The target is an invasion associated locus B family protein from Acuticoccus.

Target sequence: MAMMAIATAAALPTAPASAQDDNAWVKICNTDPKANKQLCLITQELRTDSGQFLASVAIRETPGEARKSLLVSVPVGMLIQPGVQLQIDGSKAEQARYSICFPNACYAELAIDAGFVTRLKAGGKLQLTTVNQQAKPVRFDLTLIGFTSAYDGEGINPQELQQKQADLQRQLEDKAQKMRDRLVAEQRKAVEESSQ

Starting nanobody, numbered sequentially along its chain: QVQLVESGGGLVQAGGSLRLSCAASGSISSSYNMGWYRQAPGKQRELVAVISSSGGPKYADSVEGRSTISSDNAKNTVYLQLSSLKPEDTAVYYCNAHDARFAFFAEVFGYWGQGTQVTVSS

Predicted structure:
Amino acid sequence: MAMMAIATAAALPTAPASAQDDNAWVKICNTDPKANKQLCLITQELRTDSGQFLASVAIRETPGEARKSLLVSVPVGMLIQPGVQLQIDGSKAEQARYSICFPNACYAELAIDAGFVTRLKAGGKLQLTTVNQQAKPVRFDLTLIGFTSAYDGEGINPQELQQKQADLQRQLEDKAQKMRDRLVAEQRKAVEESSQ
Amino acid sequence: QVQLVESGGGLVQAGGSLRLSCAASGSISSSYNMGWYRQAPGKQRELVAVISSSGGPKYADSVEGRSTISSDNAKNTVYLQLSSLKPEDTAVYYCNAHDARFAFFAEVFGYWGQGTQVTVSS
């Protein structure tokens, strides 16, 4: 009687940071208490399949105001002086300059206008290039697919975002548990069949 | 839905110490940063210290070396220990919690408590 180990690859899906509803871009708005005005961020976050932060971009704007800014965040440990180079579909690079670091990331800023937003809407890819401490370029590619839809949408508030994240986490945990249960059941069935 | 309640403020002599506490209630994600801001009369609110779920603490230059931020995740509470207090530290101290992805925008996209008064007499 062969008690054959079934080579089951128990590849449980990790819960990667995923785009909301197949759109990598989300618009989030709230009232700025100092200015008593709306502030909106149109943002995309890039992570590895295991959830490790790689980079993010946010367009910061107040509805009705012409001045806007683009903010880039990258992991700590990059050289400050080169900043972050930005290219839309391989265009001429524009430099975002680092302004502040938090424990998780450093932020670089570039002042932009409606013309820059128009170029983002027409583009397919936003490329970020920064320089690490070994003086080597580090590139991040963000899709512009979905940017126009998110930018022109109404956006959500922080409570709505928190609720959507909590709901997604429960769904992923449920799917992971069902996947584990199915794999265990399939393994038991295969063992029973091989014992005759 | 998130509520933050500060405590531990009061009147203290210059050179003294205080420990501020901020208890969070409601649904707060483990991915949130928590921190302290302060606002002196006639001045803008400024960051004092922040602690993240994945990074260490960060302090404003004005309190570096005389403050310690820490957290007790079992109680959803963050603490700010201030020592060697100066009259310039007199302010209302506010607790803030924000999603780490919006750390740059914590003032706009974070949750705020009502504040606790700290008064340092000379």
């Amino acid at each position: 009687m062969a008690m054959m180990a079934i080579a089951t690859a128990a590849a449980l899906p990790t819960a990667p940071a995923s785009a909301q509803d197949d759109n990598a871009w989300v618009k989030i708005c709230n009232t700025d208490p100092k200015a008593n005005k709306q502030l909106c961020l149109i943002t995309q976050e890039l992570r590895t399949d295991s959830g490790q932060f790689l980079a993010s971009v946010a367009i910061r704007e107040t509805p009705g105001e012409a001045r806007k800014s683009l903010l880039v965040s990258v992991p700590v440990g990059m050289l400050i002086q080169p900043g972050v180079q930005l290219q839309i579909d391989g265009s001429k690079a524009e430099q975002a300059r680092y302004s502040i670091c938090f424990p998780n990331a450093c932020y670089a800023e570039l002042a932009i206008d409606a013309g820059f937003v128009t170029r983002l809407k027409a583009g397919g890819k936003l490329q970020l290039t920064t320089v690490n401490q070994q003086a080597k370029p580090v590139r991040f590619d963000l899709t512009l697919i979905g940017f126009t839809s998110a930018y022109d949408g109404e956006g959500i508030n922080p409570q709505e975002l928190q609720q959507k994240q909590a709901d997604l986490q429960r769904q992923l945990e449920d799917k992971a548990q069902k996947m584990r249960d199915r794999l265990v059941a399939e393994q038991r069935k295969a063992v029973e069949e091989s014992s005759q | 839905q998130v509520q933050l309640v500060e405590s531990g403020g009061g009147l203290v002599q210059a050179g003294g110490s205080l420990r501020l506490s901020c208890a969070a209630s409601g649904s707060i994600s483990s991915s949130y940063n928590m921190g302290w801001y302060r606002q002196a009369p006639g001045k803008q609110r400024e960051l004092v210290a922040v602690i993240s779920s994945s990074g260490g603490p960060k302090y404003a230059d004005s309190v570096e070396g005389r403050s310690t931020i820490s957290s007790d995740n079992a109680k959803n509470t963050v603490y700010l220990q201030l020592s060697s207090l100066k009259p310039e530290d007199t302010a209302v101290y506010y607790c803030n919690a924000h999603d780490a992805r919006f750390a740059f925008f914590a003032e706009v996209f974070g949750y705020w408590g009502q504040g606790t008064q700290v008064t340092v007499s000379s």

All structures and binding effects described here are computed predictions, not experimental measurements.

Round 1 changes F to N at position 105 and F to Y at position 109, both in the binder's CDR3. Here's what the pair does: it sharply lowers predicted affinity, and no reliable binding pose emerges. The original rings share the target's hydrophobic L39 and L41, so added polarity may suit that surface poorly. The starting design remains the running best.

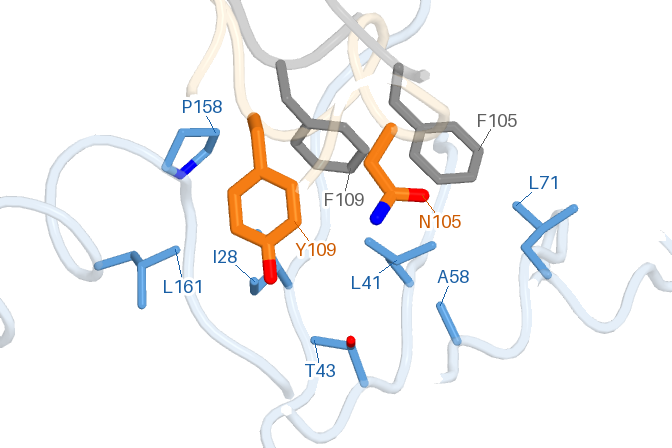
F to N at 105 and F to Y at 109 near target I28, L41 and L71, with old side chains gray, new ones orange and target residues blue. Only one of the repeated predictions is pictured each time, with dashes for its possible hydrogen bonds; the text counts only contacts that most of the models share.

In round 2's variant, S to D at position 54 and F to A at position 104, predicted recognition of the target is intact. The binder loses a hydrogen bond to target N104, and the alanine reaches target F102 and Y107 but not L71, I100 or E109. A large ring at 104 seems dispensable, though with no gain, neither change is kept.

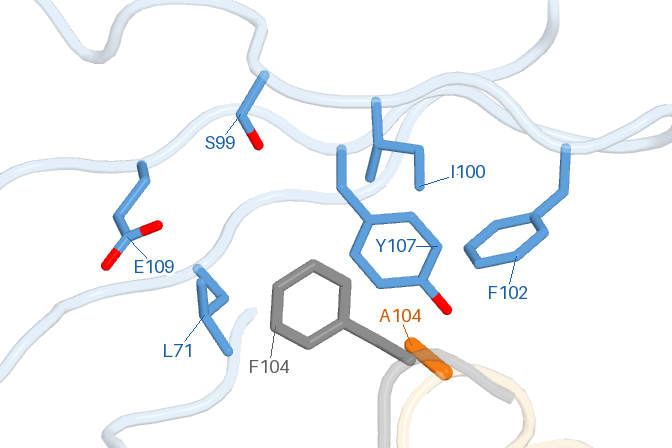
F to A at 104, with target L71, I100, F102 and Y107.

Round 3 makes four changes: N to D at position 33, F to Y at 102, A to V at 103 and Y to R at 111. Once these are in the sequence, predicted affinity is far lower and the pose uncertain. Binder F102 originally nestles against target I28, L41 and L161, where a hydroxyl may be unwelcome, but any of the four could be responsible.

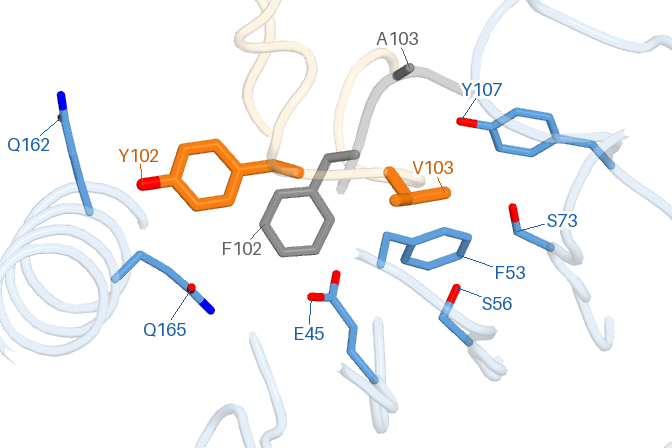
F to Y at 102 and A to V at 103, with target E45, F53 and Y107.

Round 4 tries F to Y at position 109 alone. It cuts predicted affinity steeply, leaving no dependable pose. The phenylalanine lies among target I28, C29, N30, L39, L41 and P158. Tyrosine adds only a hydroxyl, so this largely nonpolar pocket probably lacks room or a partner for it. This change alone could account for round 1.

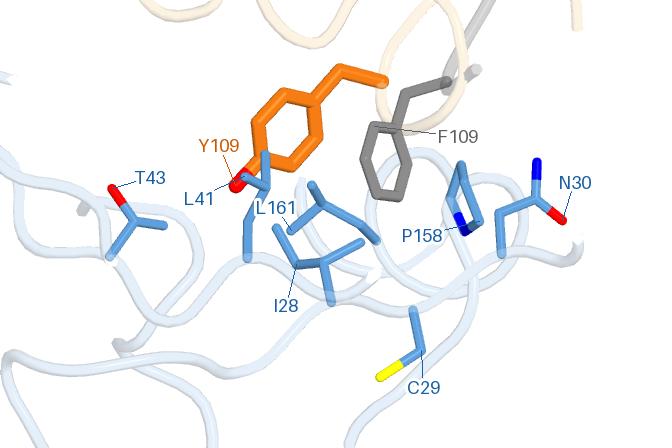
F to Y at 109, with target I28, L41 and P158.

In round 5's variant, S to G at position 54 in CDR2, modelled recognition is essentially unchanged. The serine's hydrogen bond to target N104 disappears, as in round 2, suggesting that it contributes little. The running best stays.

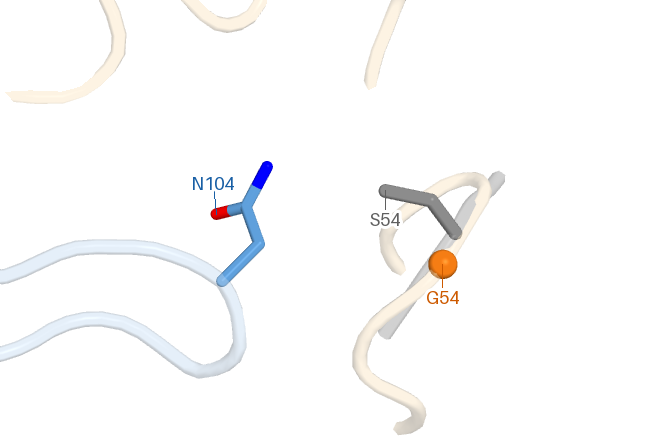
S to G at 54, with target N104.

Round 6 combines K to I at position 58 with V to T at position 108. With both in place, expected affinity is about the same. Isoleucine still meets target F102 and P103 but loses lysine's hydrogen bond to the C101 backbone. Threonine preserves the backbone bond to target N30, while binder E107's salt bridge to target K34 lapses. Neither change is carried forward.

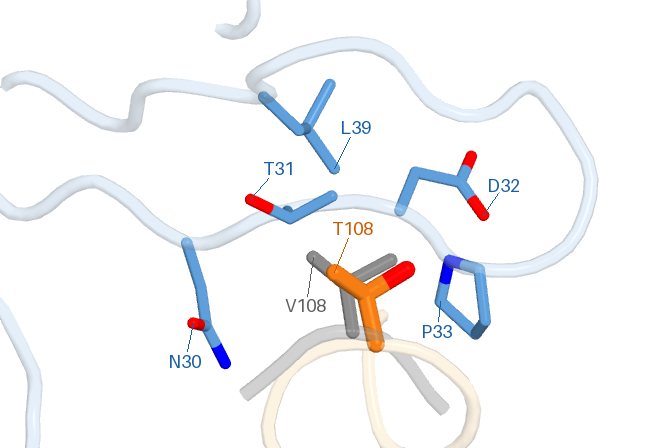
V to T at 108, with target N30, D32 and L39.

Here's what A to V at position 100 does in round 7: it raises predicted affinity. Alanine has no lasting contact, whereas valine reaches target F53 and N104, plausibly filling a gap with its extra methyl groups. Neighbouring binder D99 gains a salt bridge to target R47, though it also approaches the like-charged E45. This becomes the running best.

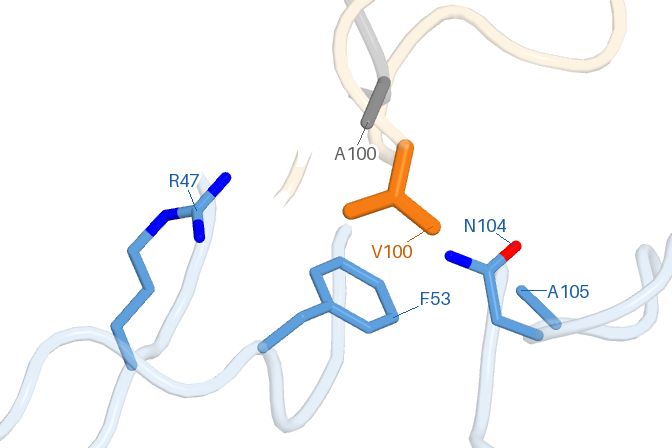
A to V at 100, with target R47, F53 and N104.

Round 8's variant carries S to T at position 31, G to F at 55 and R to F at 101, and its predicted recognition is much poorer. Binder F55 gains contact with target P103, but F101 cannot reproduce arginine's hydrogen bond to target T43 or salt bridge to E45. Leaving those polar groups unpartnered may be costly, although binder contacts with target N104 also vanish. The set is dropped.

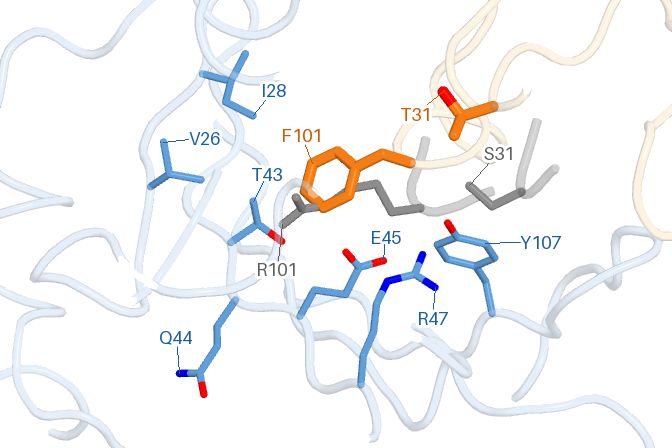
R to F at 101 and S to T at 31, with target T43, E45 and R47.

Round 9 brings R to Q at position 101, F to P at 104 and F to Y at 105. Once they are in, predicted affinity is higher, giving a new running best. Glutamine hydrogen bonds to target T43 and E45. Proline rests against target Y107 and may stiffen the loop. Tyrosine retains the old ring's contacts and adds a hydrogen bond to target R60, so here a hydroxyl finds a partner.

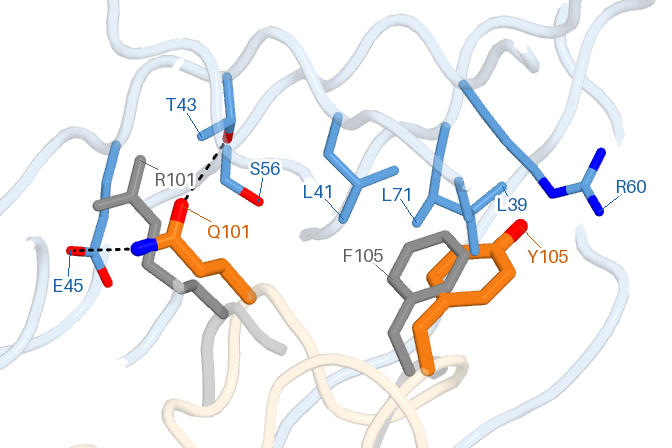
R to Q at 101 and F to Y at 105, with target T43, E45 and R60.

Round 10 tests G to D at position 56, which leaves modelled affinity about where it was. Both residues merely graze target P103, so the new charge appears to have little to interact with. It is not kept.

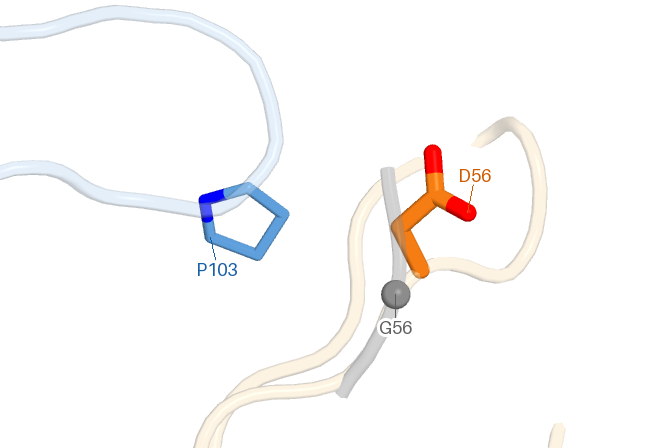
G to D at 56, with target P103.

In round 11's variant, Q to R at position 101, predicted recognition holds steady. Arginine trades glutamine's hydrogen bonds for a salt bridge to target E45 and contact with S56. Either polar residue seems to serve, which suggests that round 9's gain comes mainly from position 104, 105 or both. Glutamine stays.

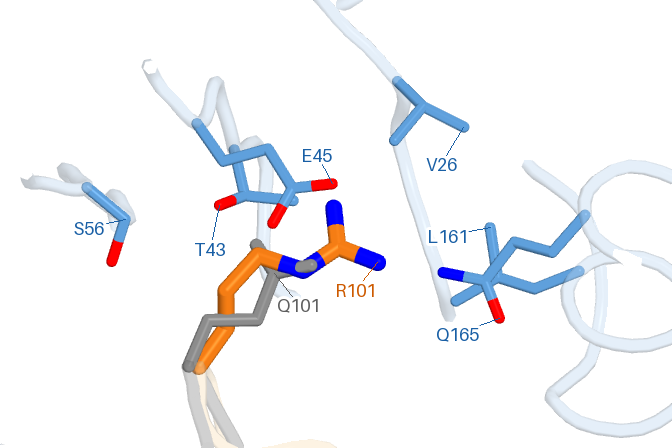
Q to R at 101, with target T43, E45 and S56.

Round 12 pairs S to N at position 31 with P to T at position 57. With these in the sequence, computed affinity rises, and the variant becomes the running best. In CDR1, serine's hydrogen bond to target R47 gives way to an asparagine that bonds to E45 while lying against R47. Position 57 only skims target P103 either way, so the asparagine is the likelier contributor, though it is not tested alone.

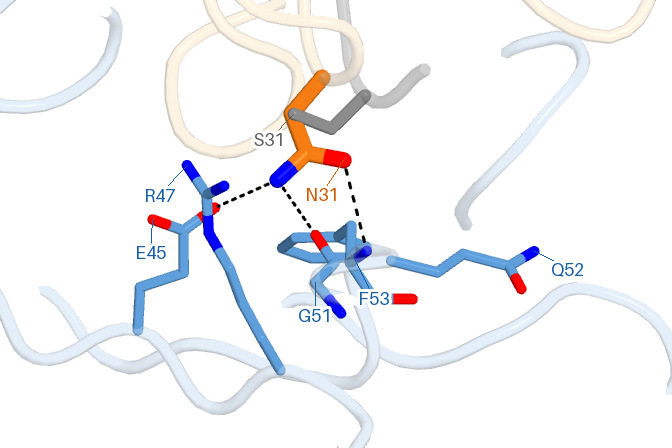
S to N at 31, with target E45 and R47.

Here's what I to N at position 28 and F to W at position 109 do in round 13: they greatly lower predicted affinity, and the binder cannot be placed with confidence. Its original I28 hardly meets target Q162, whereas its F109 occupies the pocket by target L39 and L41. Together with round 4, this suggests that the pocket resists anything larger than phenylalanine.

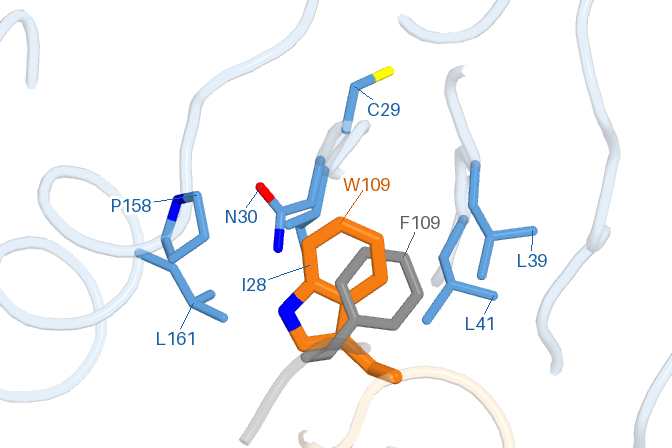
F to W at 109, with target I28, L39 and L41.

In round 14's variant, F to K at position 102 and A to M at position 103, expected recognition is far poorer, with no trustworthy pose. Lysine would bring charge to the target's hydrophobic I28, L41 and L161. Methionine may crowd target F102 and Y107, where alanine fits. Either could explain the loss.

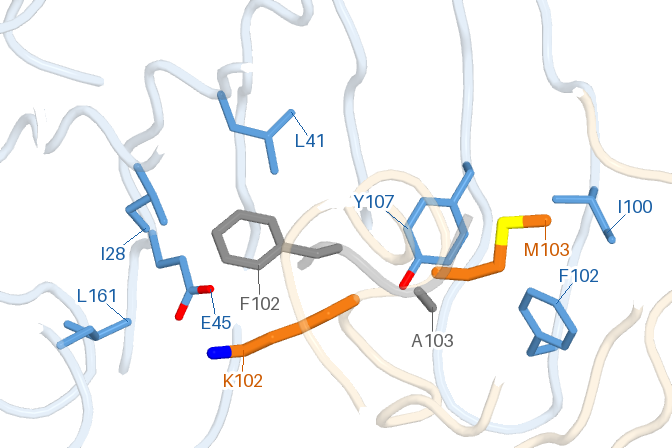
F to K at 102 and A to M at 103, with target I28, L41, F102 and Y107.

Round 15 changes S to E at position 30, F to T at 102, Y to I at 105 and E to D at 107. Once all four are present, predicted affinity is much lower and the pose shifts. Hydrogen bonds to target Q169 and R60 disappear, and threonine only brushes target L41. Emptying the space that binder F102 fills is a plausible cause, though not an isolated one.

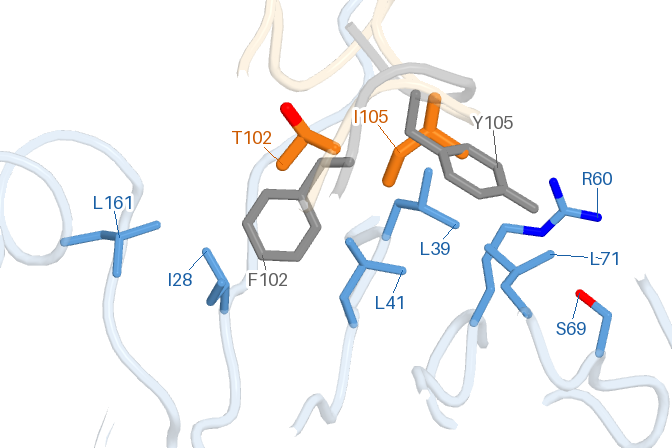
Y to I at 105 and F to T at 102, with target I28, L41, R60 and L71.

Round 16 introduces I to L at position 28, M to R at 34, A to S at 106 and E to D at 107. The set raises predicted affinity and becomes the running best. Leucine settles against target Q162, and aspartate forms a salt bridge with target K34, which glutamate scarcely engages in the preceding design. Positions 34 and 106 make no stable target contact before or after, so the contacts cannot explain any part they play.

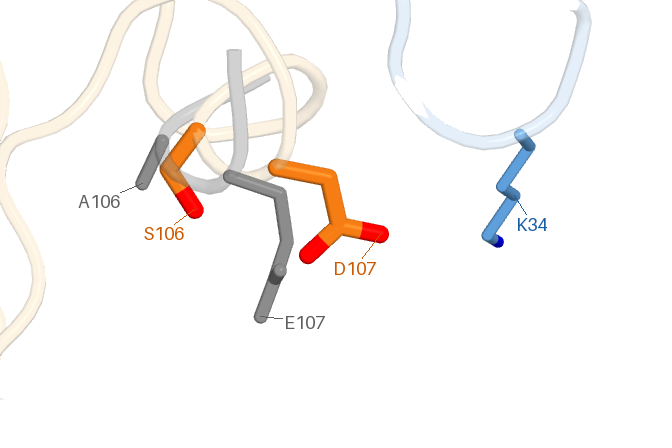
E to D at 107 and A to S at 106, with target K34.

Round 17's variant has L to N at position 28, S to G at 52, A to G at 103 and Y to F at 105, and its predicted recognition is poorer. CDR1 loses contacts with target Q162, the glycines draw away from target N104, F102 and Y107, and phenylalanine lacks tyrosine's hydrogen bond, by now made to target E109. Several small losses may add up, and the changes are discarded.

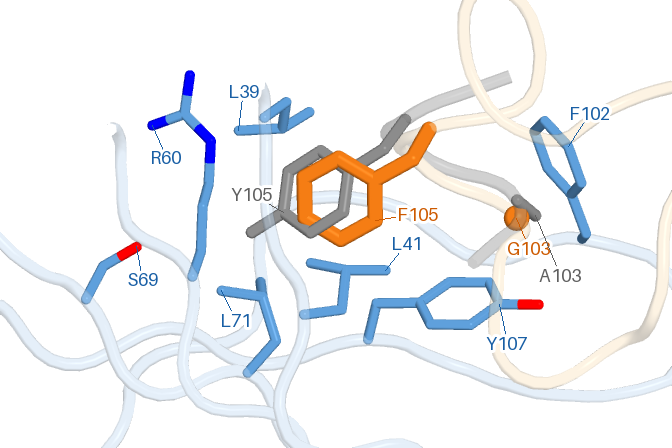
Y to F at 105 and A to G at 103, with target R60, L71, F102 and Y107.

The overall best design comes from round 16 and also carries the changes from rounds 7, 9 and 12. It is predicted to bind far better than the start, with a confidently modelled interface.

Final sequence: QVQLVESGGGLVQAGGSLRLSCAASGSLSSNYNRGWYRQAPGKQRELVAVISSSGGTKYADSVEGRSTISSDNAKNTVYLQLSSLKPEDTAVYYCNAHDVQFAPYSDVFGYWGQGTQVTVSS

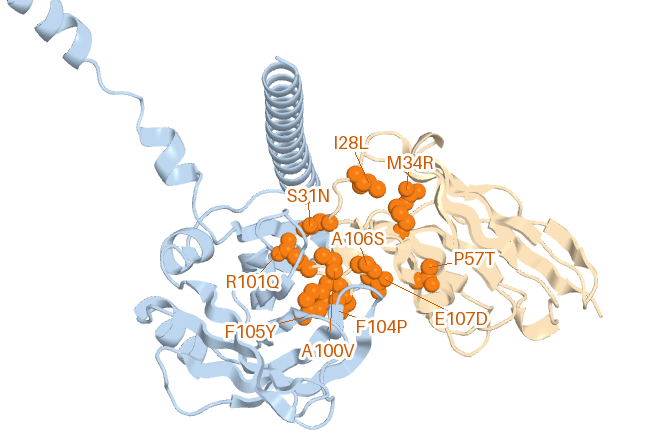
The final complex, with the target pale blue, the binder pale orange and side chains that differ from the start as orange spheres.

For this target, the predictions favor a CDR3 that covers the hydrophobic strand surface around target I28, L39 and L41. Binder F109 is the clearest requirement, and F102 probably matters too, since every variant replacing it fares far worse. Valine at binder position 100 usefully reaches target F53. Small residues suit positions 103 and 104, here alanine and proline, while tyrosine at 105 combines ring contact with a hydrogen bond.

Around that core, the models favor polar partners: glutamine or arginine at binder 101 for target T43 and E45, asparagine at 31 for E45 and R47, and aspartate at 107 for K34. Leucine at binder 28 adds contact with the target helix at Q162. These preferences come mostly from combined changes and are less certain. Binder positions 54 and 56 appear tolerant. The predictions argue against enlarging F109 and, more tentatively, against adding polarity at 102, removing the ring at 105 or putting a nonpolar ring at 101.